# A minibinder on the helical face of a DUF6415 protein

The surface this binder covers is mostly helical: a stretch of leucine, isoleucine and alanine, with a short charged loop at one end and several arginines along its edge. It belongs to a DUF6415 family natural product biosynthesis protein from Streptomycetaceae.

Target sequence: MNAESPPDRMPVPVLGVGGERAIAETVEAVLGERRAAYPRHEETEELVLTLRGHLMRLIPEVEALACAQPKDDLCRILALAAIAEARRKLRGDTGTGLASAVRHAEQLARACRALLLHHKRLTA

Starting binder, 66 residues: MNKAFLEAALRLLKMLAKAKTPEEKKKVAEALKILYQMYQDGEVENVDLDIVNMISKVIKKYDKKQ

The predicted pose of the binder on its target:
Amino acid sequence: MNAESPPDRMPVPVLGVGGERAIAETVEAVLGERRAAYPRHEETEELVLTLRGHLMRLIPEVEALACAQPKDDLCRILALAAIAEARRKLRGDTGTGLASAVRHAEQLARACRALLLHHKRLTA
Amino acid sequence: MNKAFLEAALRLLKMLAKAKTPEEKKKVAEALKILYQMYQDGEVENVDLDIVNMISKVIKKYDKKQ
Repeated sequence: MNAESPPDRMPVPVLGVGGERAIAETVEAVLGERRAAYPRHEETEELVLTLRGHLMRLIPEVEALACAQPKDDLCRILALAAIAEARRKLRGDTGTGLASAVRHAEQLARACRALLLHHKRLTA
Repeated sequence: MNKAFLEAALRLLKMLAKAKTPEEKKKVAEALKILYQMYQDGEVENVDLDIVNMISKVIKKYDKKQ
């Protein structure tokens, strides 16, 4: 099964090697050592939209993997807690101004990073 | 208050208390450590500090035994 199957064919898992890399690259752009010290507001809002898209694809996939496990599975318990937090962050907005947008992008990036870790744990 | 974090924490602590083998205890303690890391990394907000302190003490106890 190739996880990178085209989106207009059959439903397939969204997260594959290419999908994980794309999400990790966006997370690195926001949280990494080489992140812009003074990001532009428009670029930050574009990152927010990208991160929201990543979460919208990650959450259902991680939730499906978690819920396939028994209710007392440790990885399931941890993943569902992280998913609840990610959903709360998705319900938030960018706010006004650059500082608020950067803070929101960072919150979303941390949620993406967390869900990537939970995905790895659930598929190991 | 972060209800999901609290529920996960209480569930893991209960599982730790019921674990019968050192291997089972180690696995649950590691899950508690991951949950604590979610708090430390800023991934969760509005967390009850009493539950965080309890988790921290439990993790410390099992790190010394391992």

None of these binders has been made or tested, so every structure and binding effect is a prediction. The binder meets the target mainly through its first two helices and the loop after the second. Each variant is built on the best design so far and compared with it.

## The first helix and the loop

What happens when two charges are reversed together, in R11D/E43R? Binder R11, in the first helix, hydrogen-bonds to the backbone of target K71 and rests against I77. Binder E43, in the loop, touches target A114 and makes a backbone hydrogen bond to K89. The pair is predicted to weaken binding. D11 hardly reaches I77, R43 keeps only the K89 bond, and links to target R110 and Q107 disappear. Either change could be responsible.

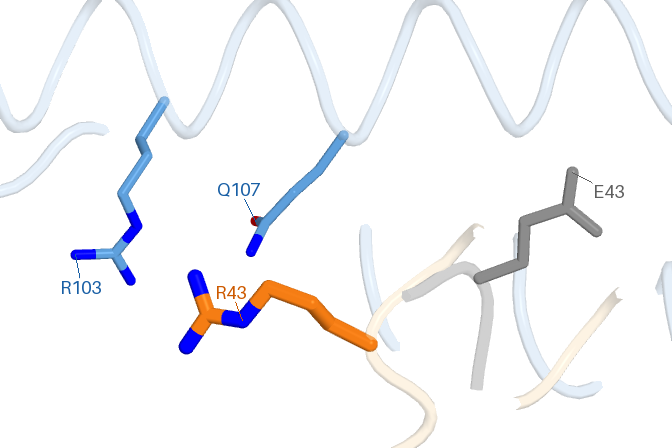
E43R near target R103 and Q107, with the old binder laid onto the new pose; in close-ups the old side chain is gray, the new one orange and target residues blue. Only one of the repeated predictions is pictured each time, with dashes for its possible hydrogen bonds; the text goes by what most predictions agree on, which may be fewer bonds.

Could a ring take over arginine's contacts with target K71 and I77, as in R11Y? This change is expected to hurt. Tyrosine lies against target D72 and I77, but the K71 bond goes, and binder V28 loses touch with target L74. The bulky ring may disturb the neighboring packing.

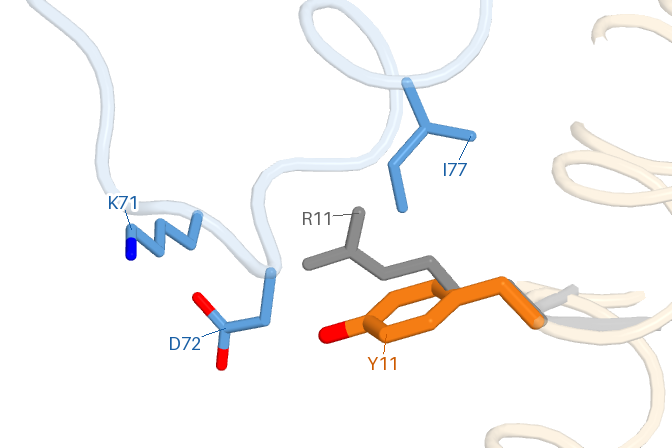
R11Y with target K71, D72 and I77.

Binder G42, in the loop, only grazes target K89 and R110. What does G42K do beside these positive residues? It is predicted to boost binding, and it is carried forward. The lysine lies along R110, although binder D41 loses its backbone bond to that residue. Perhaps contact through lysine's long hydrocarbon stem outweighs the repulsion between like charges.

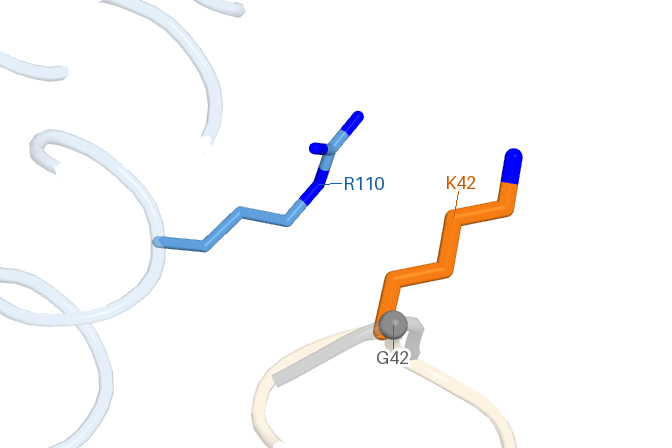
G42K with target R110.

Binder V44, also in the loop, leans on target E85. How does one more carbon fare, in V44I? The change is predicted to be beneficial and joins the best design so far. Isoleucine reaches target A81 as well as E85, while binder M38 trades A81 for H118. Target R110 gains a backbone bond from K42 and a salt bridge from E45. A fuller fit at position 44 plausibly settles the loop.

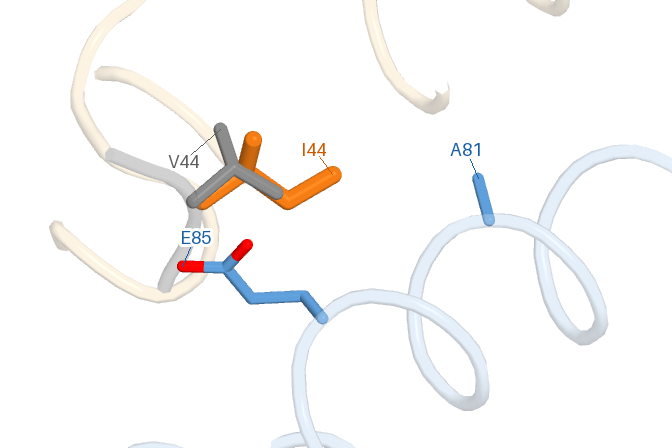
V44I with target A81 and E85.

What about A8V/I44K? Binder A8, in the first helix, just brushes target I77 and A81, while I44 sits against A81 and E85. Together the changes are predicted to diminish binding sharply. V8 meets A81, but K44 finds no lasting partner, even though E85 offers an opposite charge. Binder L12 also loses target I77, and M15 loses D72. Lost loop packing and crowding by valine are both possible causes.

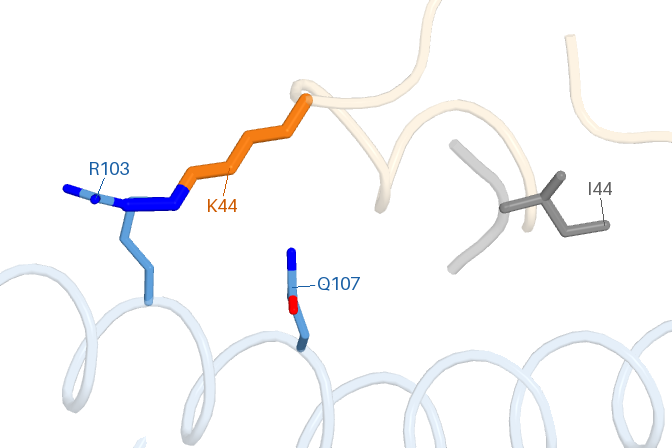
I44K near target R103 and Q107, with the old binder laid onto the new pose.

Binder R11 offers both a bond to target K71 and contact with I77. What does the purely nonpolar R11I make of that site? It is predicted to be neutral, and arginine stays. Isoleucine keeps I77 without the hydrogen bond, and binder M38 picks up target L78. The bond therefore looks dispensable, which suggests that tyrosine's difficulty lay in its shape.

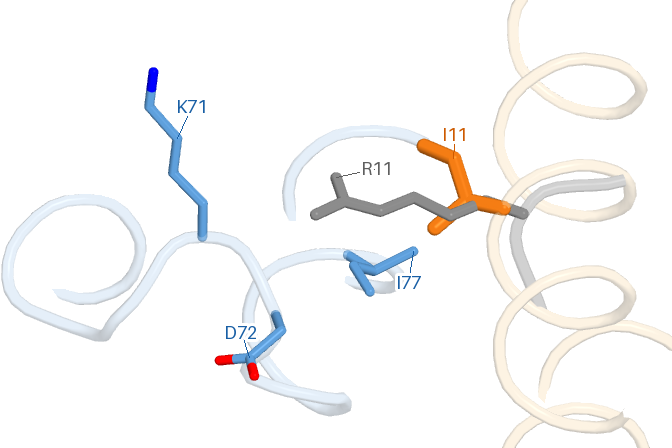
R11I with target K71, D72 and I77.

Can lysines stand in for two polar residues, in N2K/E45K? Binder N2, near the start of the chain, hydrogen-bonds to target E85. Binder E45, in the loop, bonds to Q107, pairs with R110 and holds E85 through its backbone. The variant is expected to hurt a great deal. Neither lysine keeps a stable contact, and K42's backbone bond to R110 is lost. Reversing a charge beside R110 is a plausible cause, but the two changes cannot be separated.

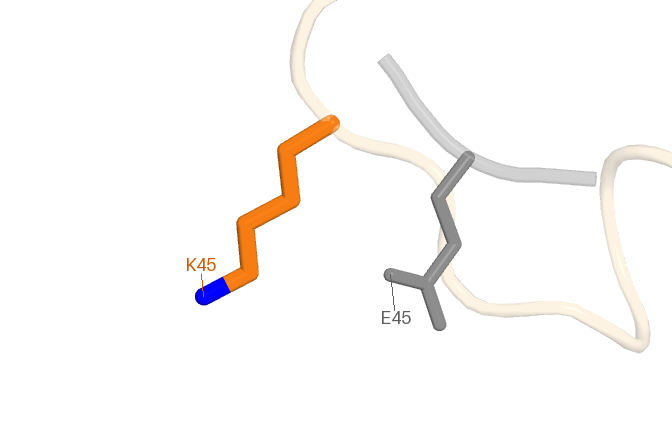
E45K, with the old binder laid onto the new pose and no target residue close enough to be drawn.

## Where the two helices meet the target

Binder M15, in the first helix, touches target D72, L74 and I77, while D41, at the end of the second, only skims R110 and R113. What follows from M15K/D41N? The pair is predicted to strengthen binding, and both changes are kept. K15 forms a salt bridge with D72, bonds to its backbone and still touches L74. N41 makes a backbone bond to R113. The loop also rearranges: E43 gives up its K89 bond to lie against R110 and pair with R113, while K42's bond and E45's salt bridge to R110 go. The new charge pairs may explain the gain, though neither change can claim it alone.

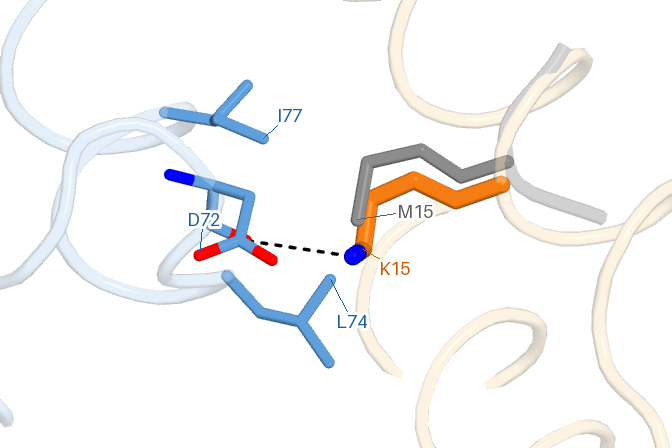
M15K with target D72, L74 and I77.

Binder A8 still only brushes target I77 and A81. How does A8L fit there? It is predicted to be strongly deleterious. Leucine reaches I77, but binder L12 loses that residue, R11 loses its K71 bond, and K15 loses its salt bridge with D72. The larger side chain seems to push the first helix out of place, a reading that also fits the earlier variant containing A8V.

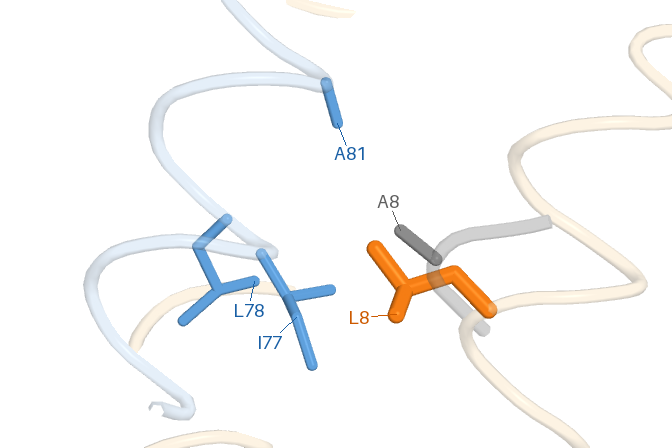
A8L with target I77, L78 and A81.

One turn along, binder L12 rests on target I77. What does L12D do? The predicted weakening is severe. The binder can no longer be placed reliably, so its new contacts are unknown. Aspartate is costly to strip of water, and a nonpolar surface probably offers nothing in return.

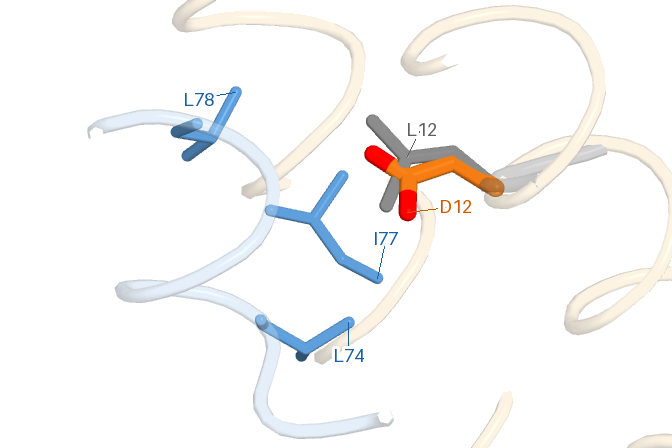
L12D near target L74, I77 and L78, with the variant laid onto the earlier design's pose.

## The arginine edge and the surface around L74

Suppose two charged residues become nonpolar, in K15M/E43V. Binder K15 pairs with target D72 and touches L74, while E43 pairs with R113 and touches R110 and A114. What is the effect? Predicted binding stays about the same, so the best design so far stands. M15 again spans D72, L74 and I77, V43 keeps only A114, and N41 loses its R113 bond. Nonpolar contact may make up for the missing salt bridges, or one change may offset the other.

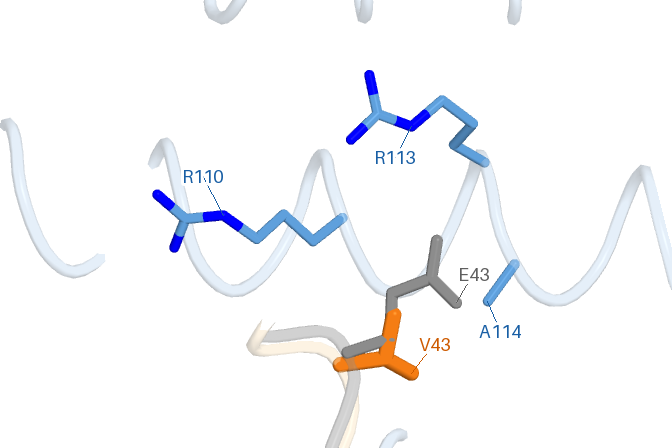
E43V with target R110, R113 and A114.

And E43K, which puts a positive charge where glutamate meets target R110, R113 and A114? It is predicted to diminish binding greatly. No trustworthy arrangement of the complex emerges. Repulsion from the arginines is the likely reason, in keeping with the earlier variant containing E43R.

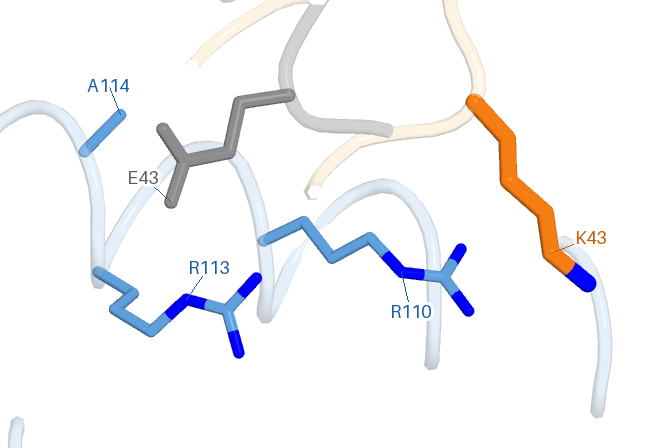
E43K near target R110, R113 and A114, with the variant laid onto the earlier design's pose.

Binder I34, in the second helix, lies against target L78 and R121. How does I34E suit these unlike neighbors? It is expected to hurt. Glutamate keeps both contacts and forms a salt bridge with R121, while binder M38 loses target H118. The new pair apparently does not repay the cost of putting a charge against leucine.

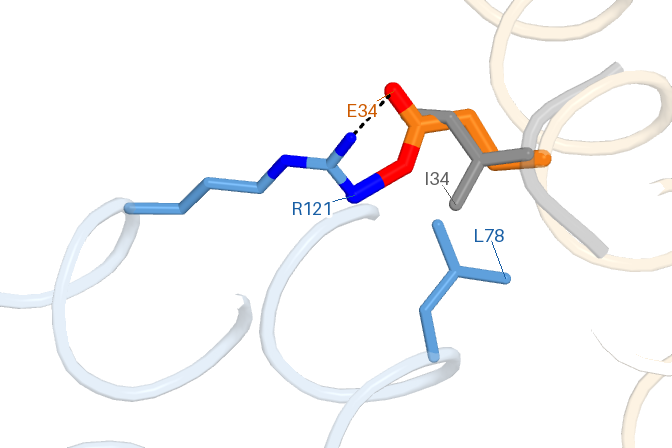
I34E with target L78 and R121.

Back in the loop, can E43I replace glutamate's contacts with target R110, R113 and A114? The change is predicted to weaken binding. Isoleucine touches only A114, and N41's bond to R113 disappears. Losing the hold on the arginines probably matters. Valine lost the same contacts without a net penalty, but it is smaller and came with K15M.

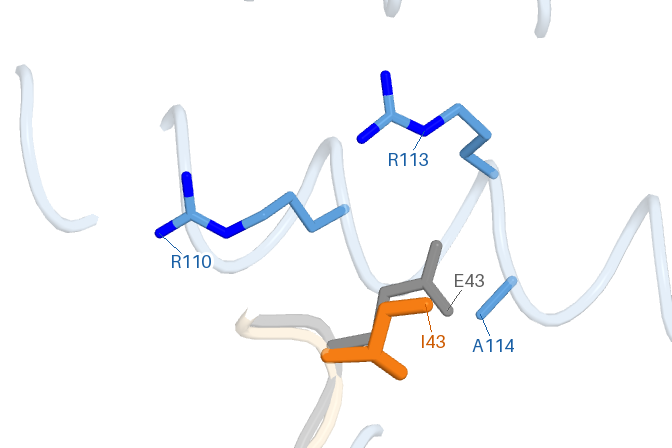
E43I with target R110, R113 and A114.

Binder K15 touches target L74 and holds D72 by both side chain and backbone. Does K15R behave differently? It is predicted to be neutral, and lysine remains. Arginine keeps the backbone bond and the L74 contact without the salt bridge. A long side chain reaching this corner may matter more than the charge pair itself.

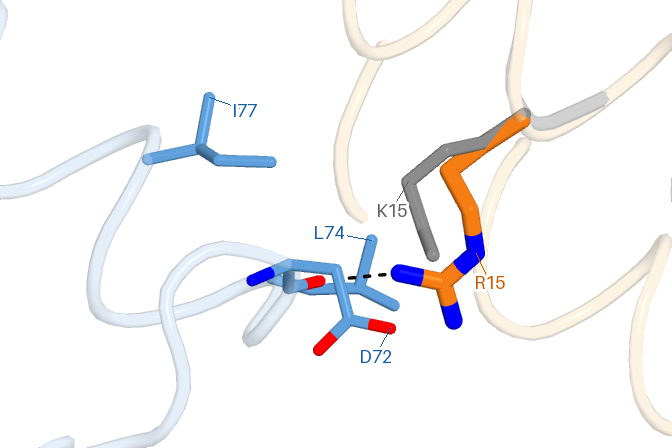
K15R with target D72, L74 and I77.

Binder V28 meets target L74 from the second helix. What comes of V28Q? This change is expected to hurt badly. Glutamine still touches L74, and the contacts do not explain the drop. One possibility is that its polar amide sits poorly in a nonpolar spot.

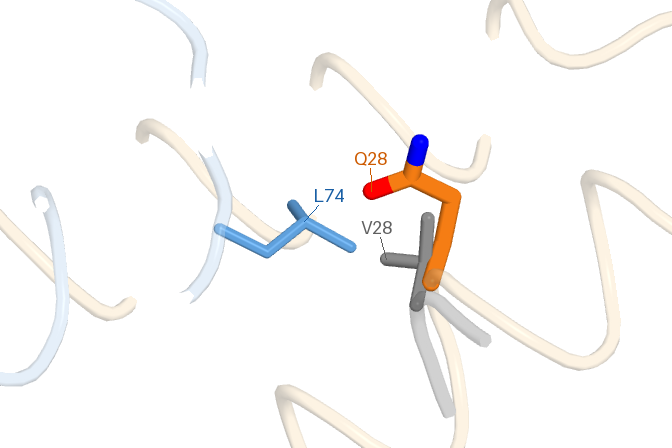
V28Q with target L74.

Binder N41 bonds to target R113 through its backbone. What happens when N41E places an acid there? It is predicted to be deleterious. E41 forms a salt bridge with R113, but E43 loses its own and leaves R110. Although E43 regains its K89 bond and E45 pairs with R110 again, the two glutamates at 41 and 43 may simply be competing for R113.

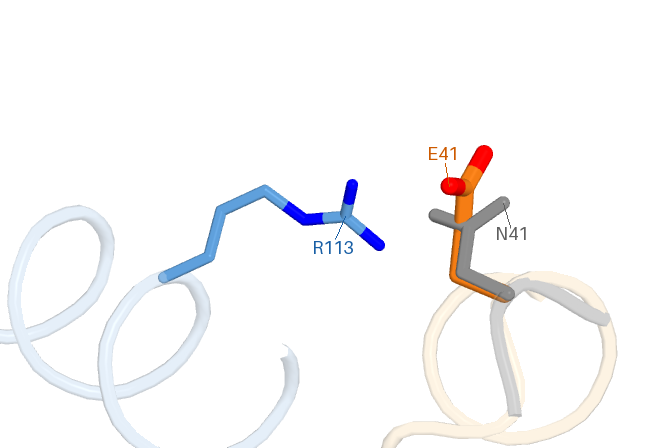
N41E with target R113.

## The whole interface

The best design overall carries M15K/D41N/G42K/V44I. It is predicted to bind far more strongly than the starting binder, and its interface is modelled with confidence.

Final binder: MNKAFLEAALRLLKKLAKAKTPEEKKKVAEALKILYQMYQNKEIENVDLDIVNMISKVIKKYDKKQ

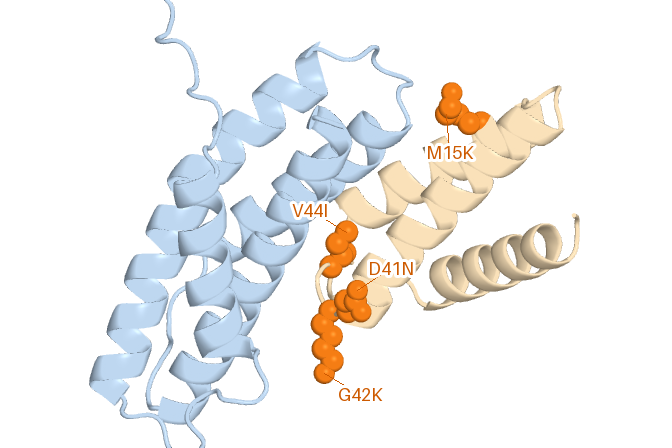
The final complex, with the target pale blue, the binder pale orange and side chains that differ from the start as orange spheres.

What does this target want from a binder? The predictions favor nonpolar side chains over target L74, I77 and L78, supplied here by binder L12, V28, A31, I34 and L35, with M38 against A82 and H118. They favor a small residue at binder position 8. Position 11 accepts arginine or isoleucine, and position 15 suits a long side chain: lysine, arginine or possibly methionine.

Around the loop, the predictions favor lysine at 42 along target R110, glutamate at 43 facing R113, and isoleucine at 44 against A81 and E85. Binder N2, N41 and E45 supply further polar links, with E45 reaching target K89 and Q107 in the final model. Asparagine is preferred to glutamate at 41, while the case for N2 and E45 rests on changing them together.

The predictions argue against bulk at 8, tyrosine at 11, acids at 12 or 34, glutamine at 28 and positive charge at 43, and less certainly against lysine at 44 or 45. They favor preserving the existing fit over adding a salt bridge that disturbs it.